Recognition of a helical DUF3347 domain by a nanobody

A helical protein surface that mixes charged, polar and oily side chains poses a double problem. A binder must cover the nonpolar patches closely enough to displace water, while offering a partner to each polar group it buries. The target here is a DUF3347 domain-containing protein from a Chitinophagaceae bacterium, and the binder is a 112-residue nanobody. The structures and binding effects described, however plausible, are computed predictions and have not been measured.

Target sequence: MIRFLFILLLFPLCTNAQSDSIATQEETIDKRIMFRSKVTQLTSYLNEGNGSAAKRLFKSVSDDMQIFIADTKSAMDSTKGSEHKKLEQKFDRQQQLFMQFQRFEPNLIRNKSSINTWTDQFIQTLY

Starting binder: EVQLVESGGGLVQAGGSLRLSCVASGITSNLYFAAWYRQPPGNERDWVATILKDETAYADSVKGRFTVSRDNAKNTLYLQMNSLEPEDTATYYCWDIYNRIWGQGTLVTVSS

Computed backbone of the complex, before any changes:
């Protein structure tokens, strides 16, 4: 009885609104999954000592960080109260992590442990 | 359609100054979330500076020498480059982070 009600509630007749909502959620999930995949690839190249490939991924990860930071700033400016303060703290943290991340570039292989730590901390800000 | 057009590049002696401009065209571009990058000859593209509305950030290599600013009335992003060094020689690109588009680049050559 209850299980049939849950199934019926999950499939409303307004498919267009659900389609737009699902597409929005899927787009958000895709960005985070793609970022984590790039970080995993970067970590792999650093562990292999492949400096050329690591440098390319490092720059791509850096660019993606700026996209997420811009999204956080946009959300922060459109909110008020305690949610604004939470987003402001996230924005400040993301900026700090990005600035430290840039400082690893001259010595990527030597800094692989720090790069792993800072990318993990940045990923934590996306949830 | 949104386009970014950089200008102001050229040949300058070490210690000199240049101001780069990035003009955005299109109904939705405002350069509030934008960045400057540069690509030295034979190298990959490097981050230079970012502006996020009222917040700015700079790569350590340019901090104190370069300033990013925006003229909203002209829909133009600027990069003021002072105390130029030969290592600043590169093609400079404007990136509209919000619209996710790149400009064509403008070449800066700094001679000693």
């Amino acid at each position: 009885m209850i299980r049939f009600l849950f199934i019926l509630l999950l499939f409303p007749l307004c498919t267009n609104a659900q389609s737009d909502s699902i597409a929005t959620q899927e787009e958000t999930i895709d960005k985070r999954i793609m970022f984590r995949s790039k970080v995993t690839q970067l970590t792999s190249y650093l562990n292999e000592g492949n400096g050329s490939a690591a440098k390319r991924l490092f720059k791509s990860v850096s660019d993606d960080m700026q996209i997420f930071i811009a999204d956080t700033k946009s959300a922060m400016d459109s909110t008020k109260g305690s949610e604004h303060k939470k987003l402001e703290q996230k924005f400040d943290r993301q900026q700090q992590l990005f600035m430290q991340f840039q400082r690893f570039e001259p010595n990527l292989i030597r800094n692989k442990s720090s790069i792993n730590t800072w990318t993990d901390q940045f990923i934590q800000t996306l949830y | 359609e949104v386009q970014l057009v950089e200008s102001g590049g050229g040949l300058v002696q070490a210690g000199g100054s240049l101001r780069l401009s990035c003009v955005a065209s299109g109904i939705t571009s405002n350069l509030y979330f934008a960045a400057w990058y540069r690509q030295p000859p034979g190298n990959e593209r490097d981050w230079v500076a970012t502006i996020l509305k009222d917040e700015t950030a700079y790569a350590d290599s340019v901090k104190g020498r370069f300033t990013v600013s925006r003229d909203n009335a002209k829909n133009t992003l600027y990069l003021q480059m002072n105390s130029l060094e030969p290592e600043d020689t590169a093609t400079y690109y404007c990136w509209d982070i919000y619209n996710r588009i790149w400009g064509q680049g403008t070449l800066v050559t700094v001679s000693s």

Residues are numbered sequentially along each chain, without an antibody numbering scheme. The starting binder meets the target's helices with its three loops, CDR1 to CDR3, and with part of its framework. Each trial modifies the incumbent, the best design so far, and is compared with it.

Trial 1. Two substitutions enter CDR2: T to E at position 50 and L to W at position 52. The binder's T50 hydrogen-bonds to target Q66, and its L52 rests against target A70 and F91. Carrying both, the binder is predicted to attach far less firmly, and the incumbent stays. The variant has no reliable placement on the target. A buried charge or an oversized ring could be responsible, but the two cannot be separated.

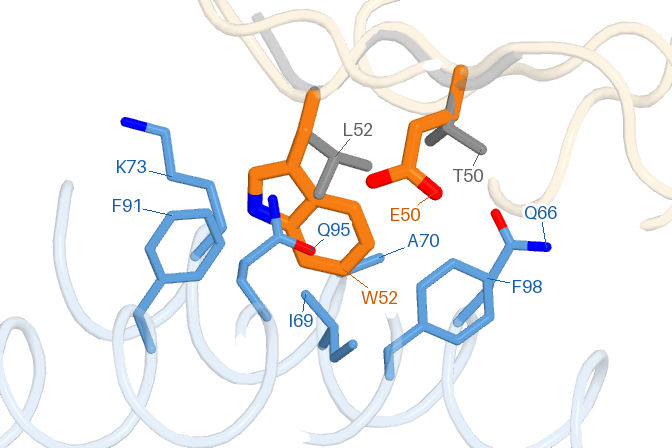
L52W and T50E laid onto the earlier pose near target Q66, A70 and F91, with old side chains gray, new ones orange and target residues blue. In every panel, a dashed line is a polar contact in that particular model; the text goes by what most predictions agree on, which may be fewer bonds.

Trial 2. The substitution is T to I at position 50, where the threonine hydrogen-bonds to target Q66. Relative to the incumbent, the modelled association is greatly weakened, and no dependable pose emerges. Isoleucine keeps threonine's branched shape but lacks its hydroxyl, which suggests that this binder needs the hydrogen bond to hold its present orientation.

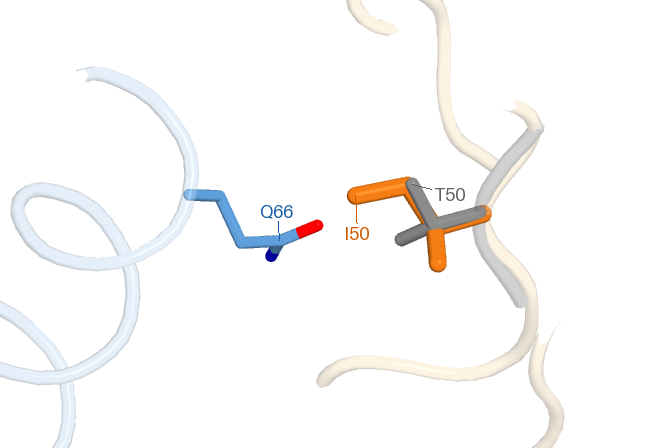
T50I laid onto the earlier pose beside target Q66.

Trial 3. CDR2 receives D to N at position 54, whose aspartate forms a salt bridge with target K73. In this binder, the change sharply reduces predicted binding and leaves the pose uncertain. Asparagine is nearly the same size as aspartate but neutral, so the lost charge is the likely cause.

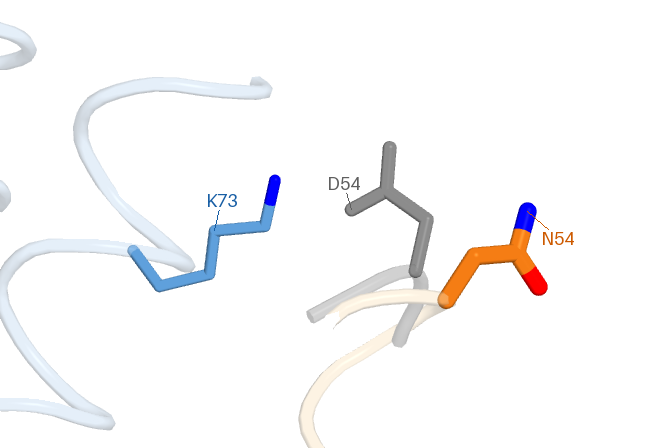
D54N laid onto the earlier pose beside target K73.

Trial 4. F to W at position 33, in CDR1, accompanies T to Q at position 50. The binder's F33 lies against target A70, K73 and S74, while T50 bonds to target Q66. Under these substitutions, computed affinity moves steeply downward, with no trustworthy pose. Both side chains grow and may crowd the helix, though neither can be blamed individually.

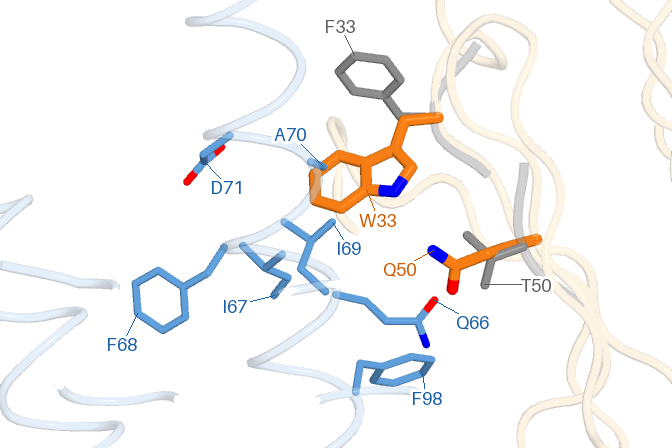
F33W and T50Q laid onto the earlier pose near target Q66, I69 and A70.

Trial 5. This trial combines D to Y at position 54 with Y to H at position 58. The binder's D54 pairs with target K73, and its Y58 only grazes target M99. These changes within CDR2 are predicted to disfavor binding strongly, and the complex is poorly defined. Losing the salt bridge may be enough, as trial 3 suggests, but the histidine's share is unknown.

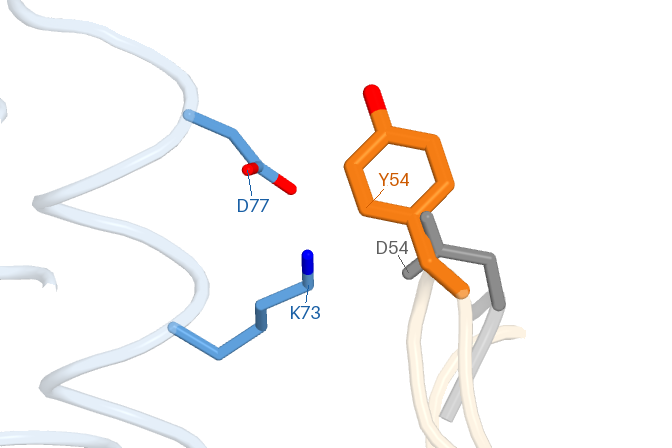
D54Y laid onto the earlier pose near target K73 and D77.

Trial 6. In CDR1, the substitution is Y to D at position 32, a residue with no lasting contact with the target. The predicted effect on binding is an improvement, and the variant becomes the incumbent. The aspartate makes no steady contact either, so the contacts do not explain the gain. An influence on loop shape or overall charge is possible.

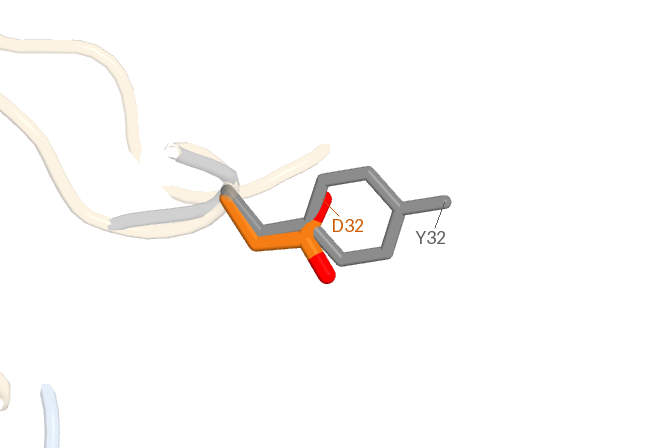
Y32D with the old binder laid onto the new pose, where no target residue is near enough to be drawn.

Trial 7. With D32 now in place, CDR3 receives I to F at position 97, where the isoleucine leans on target I67. Carrying phenylalanine, the binder is expected to attach much less firmly, and it cannot be placed with confidence. A rigid, flat ring may fit poorly where two branched aliphatic side chains meet.

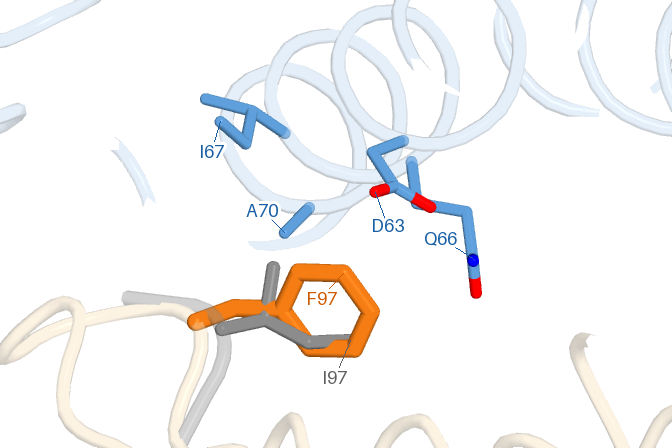
I97F laid onto the earlier pose near target Q66, I67 and A70.

Trial 8. The substitution is W to F at position 95, in CDR3, where the tryptophan covers target D63 and I67. Relative to the incumbent, it greatly weakens the predicted association. F95 makes no steady contact with the target, and a new contact between binder Y98 and target D71 does not compensate. The smaller ring probably cannot span the distance that the indole does.

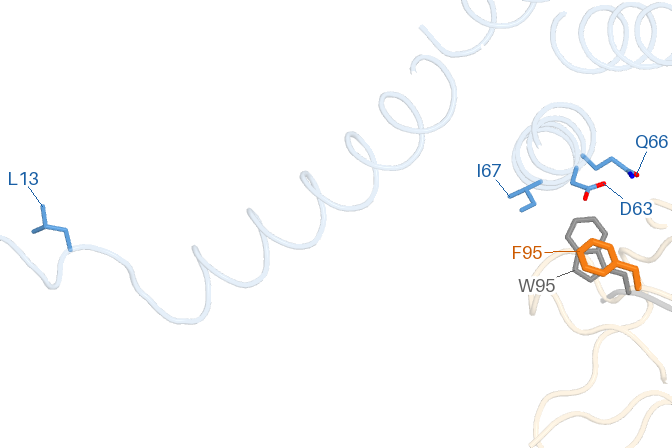
W95F with target D63, Q66 and I67.

Trial 9. CDR3 takes Y to V at position 98 and R to L at position 100. The binder's Y98 brushes target D71, and its R100 sits near the like charge of target K31. In this binder, the pair markedly reduces computed binding, and no reliable pose is found. Removing a possible repulsion might seem helpful, but any such benefit is hidden, and the contacts do not show which change is costly.

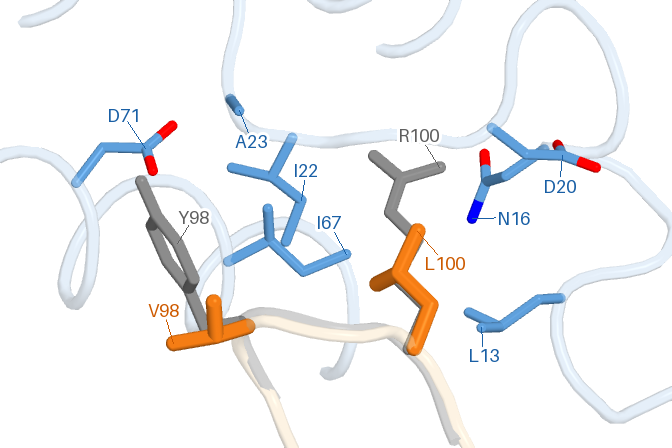
R100L and Y98V laid onto the earlier pose near target I22, I67 and D71.

Trial 10. Y to N at position 98 is made alone, replacing the ring that lightly touches target D71. Under this substitution, predicted affinity falls a long way and the pose becomes uncertain. So slight a contact does not account for the loss. This particular binder may be sensitive to small changes in the conformation of CDR3.

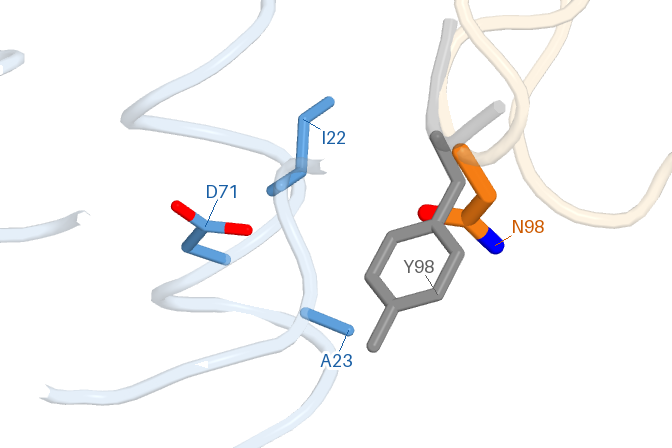
Y98N laid onto the earlier pose near target I22, A23 and D71.

Trial 11. K to Y at position 53 joins W to N at position 95. The binder's K53, in CDR2, lies along target K73 and forms a salt bridge with target D77, while W95 covers target D63 and I67. Together the changes are computed to disfavor binding heavily, leaving no credible pose. The variant gives up both an ion pair and a broad ring, and either loss could suffice.

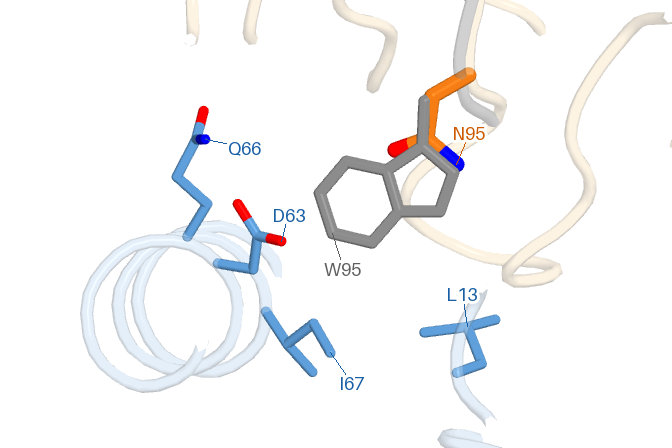
W95N laid onto the earlier pose near target D63, Q66 and I67.

Trial 12. The substitutions are L to Y at position 52 and R to P at position 100. The leucine contacts target A70 and F91, and the arginine is close to target K31. The predicted effect is a severe impairment, without a settled pose. Tyrosine may bring a hydroxyl into a nonpolar patch, and proline may distort CDR3, but the trial isolates neither.

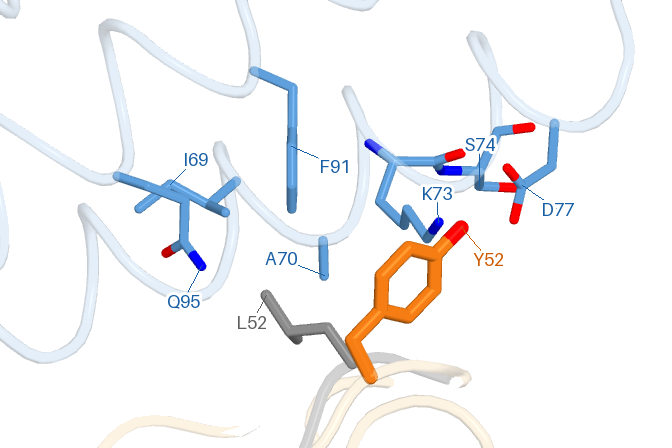
L52Y laid onto the earlier pose near target I69, A70 and F91.

Trial 13. L to I at position 52 alters the side chain that meets target A70 and F91. Carrying this isomer, the binder is predicted to attach far less firmly, and its placement is unresolved. Size and hydrophobicity hardly change, so shape is the likely issue: isoleucine branches next to the backbone and may fill the space less well.

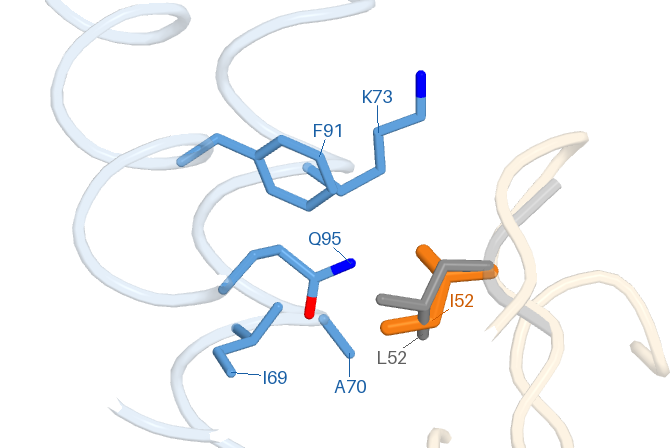
L52I laid onto the earlier pose near target I69, A70 and F91.

Trial 14. CDR2 receives A to L at position 57, where the alanine scarcely reaches target M99. Relative to the incumbent, the modelled association is greatly strengthened, and this variant takes over. L57 nestles against target Q95, F98 and M99. Elsewhere, binder L52 gains contact with target I69 and binder I97 with target Q66, while framework Y37 loses its packing against target D63. The leucine probably buries a largely nonpolar patch that the methyl group left open.

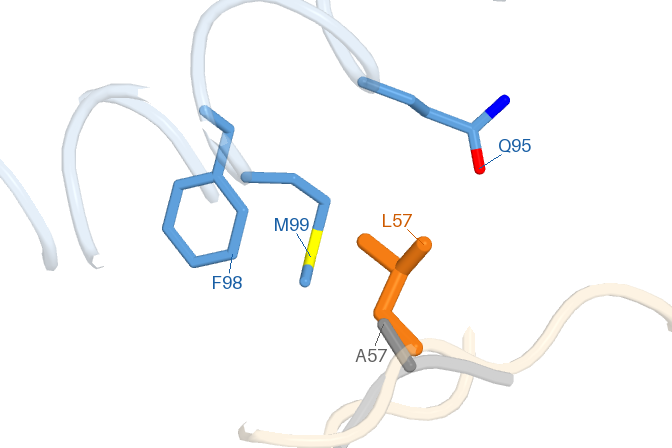
A57L with target Q95, F98 and M99.

Trial 15. The incumbent, now bearing D32 and L57, receives Y to A at position 98. In this complex the tyrosine rests on target A70 and hydrogen-bonds to target D71 and to the backbone of both residues. The substitution leaves predicted binding essentially unaltered and is not kept. A98 has no steady contact, and binder L57 loses touch with target Q95. The tyrosine's bonds may only repay the cost of removing water from the groups involved. The contrast with trial 10 could reflect either the different replacement or firmer anchoring by L57.

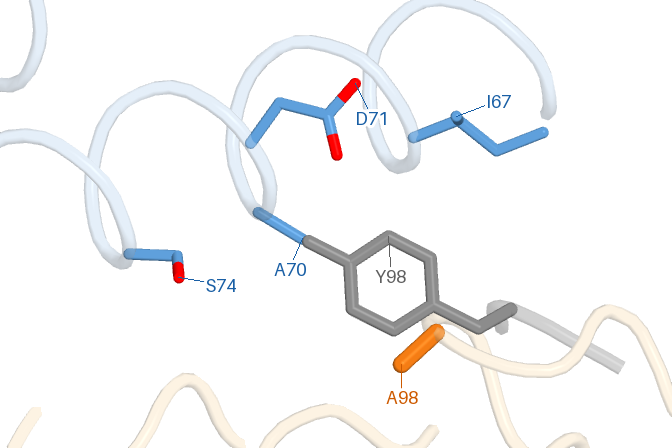
Y98A with target I67, A70, D71 and S74.

Trial 16. The substitution is Y to V at position 58, whose ring makes only glancing contact with target M99. Under it, computed affinity hardly moves, and the incumbent stays. Valine touches M99 just as faintly, consistent with a position at the margin of the interface.

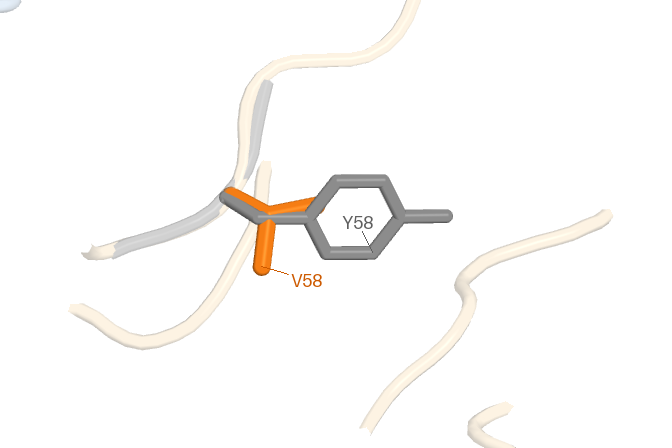
Y58V, with no target residue near enough to be drawn.

Trial 17. T to I at position 50 is combined with Y to A at position 98, replacing the binder's hydrogen-bonding partners for target Q66 and for target A70 and D71. The pair has a roughly neutral influence on predicted binding and is not adopted. The pose, however, is different: I50 now meets target F98, M99 and Q102, and binder A98 meets target F91. Unlike the variant of trial 2, this one finds an alternative fit, so the result does not show that threonine is dispensable in the original orientation.

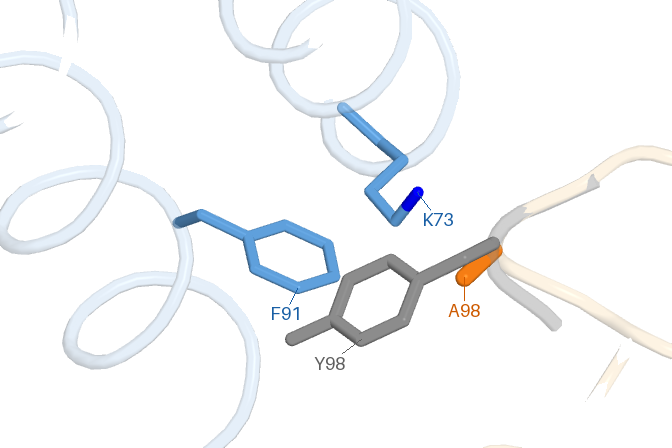
Y98A with the old binder laid onto the new pose, near target K73 and F91.

Trial 18. Y to L at position 98 replaces the tyrosine bonded to target A70 and D71. The predicted effect on binding is a wash, and the incumbent remains. L98 keeps contact with A70 but forms no hydrogen bonds. Binder Y37 again packs against target D63, while binder I97 loses contact with target Q66. The tyrosine's polar interactions once more seem to add little.

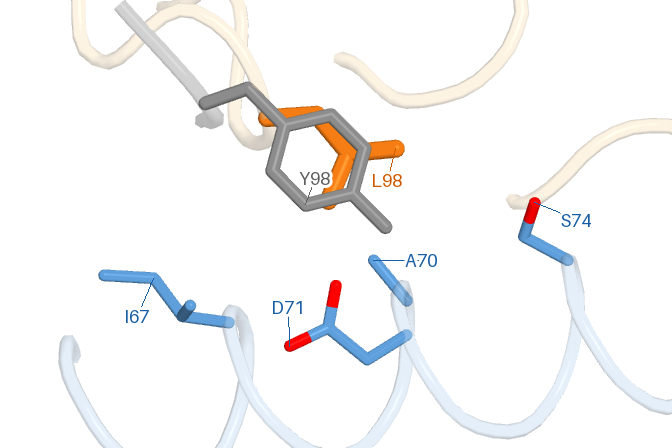
Y98L with target I67, A70, D71 and S74.

Trial 19. L to F at position 52 accompanies Y to T at position 98. The leucine touches target I69, A70 and F91, and the tyrosine bonds to target A70 and D71. Carrying both substitutions, the binder is predicted to attach more firmly, and it becomes the incumbent. F52 retains the leucine's contacts and adds target Q66, whereas T98 makes no steady contact. Fuller packing by a ring without a polar group is a reasonable explanation, although neither substitution is tested alone.

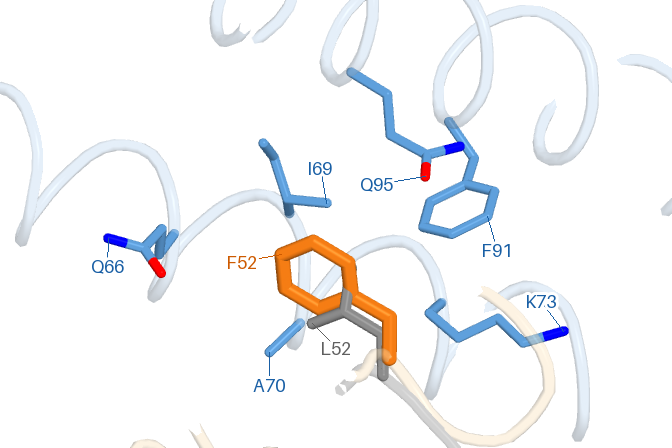
L52F with target Q66, I69, A70 and F91.

The best design overall is that of trial 19, which carries D32, F52, L57 and T98. It is predicted to bind far better than the starting nanobody, with a confidently modelled interface.

Final binder: EVQLVESGGGLVQAGGSLRLSCVASGITSNLDFAAWYRQPPGNERDWVATIFKDETLYADSVKGRFTVSRDNAKNTLYLQMNSLEPEDTATYYCWDITNRIWGQGTLVTVSS

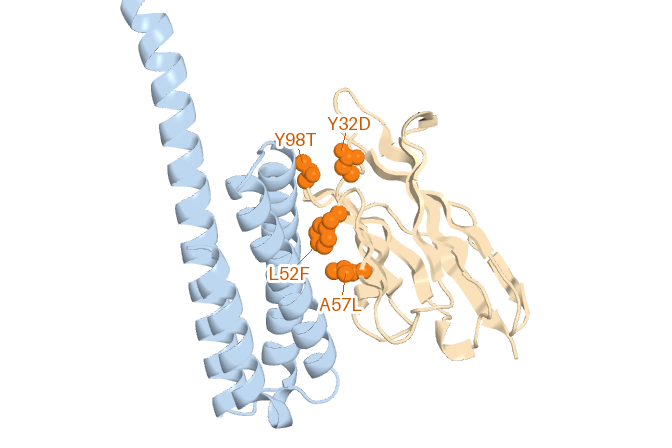
The final complex, with the target pale blue, the binder pale orange and the side chains that differ from the start as orange spheres.

The predictions favor a binder that covers this target's nonpolar patches with well-fitted side chains. Leucine at binder position 57, against target Q95, F98 and M99, gives the largest gain. Position 52, facing target I69, A70 and F91, suits leucine or, alongside L57 and T98, phenylalanine. Around target I67, the preference is for a broad tryptophan at 95 and an aliphatic isoleucine at 97. Binder F33 and framework W47 add packing, though neither is tested alone.

Polar partners complete the site. The modelled pose favors a small hydroxyl at binder position 50 for target Q66 and a negative charge at 54 for target K73. It also retains salt bridges from binder K53, D46 and D60 to target D77, K59 and R103, respectively, whose individual worth is untested. Aspartate at binder position 32 helps for no visible reason, and positions 58 and 98 tolerate the replacements tried once L57 is present. The predictions argue against neutralizing D54, shrinking W95, placing phenylalanine at 97 or isoleucine at 52, and assuming that a chemically similar side chain will fit equally well.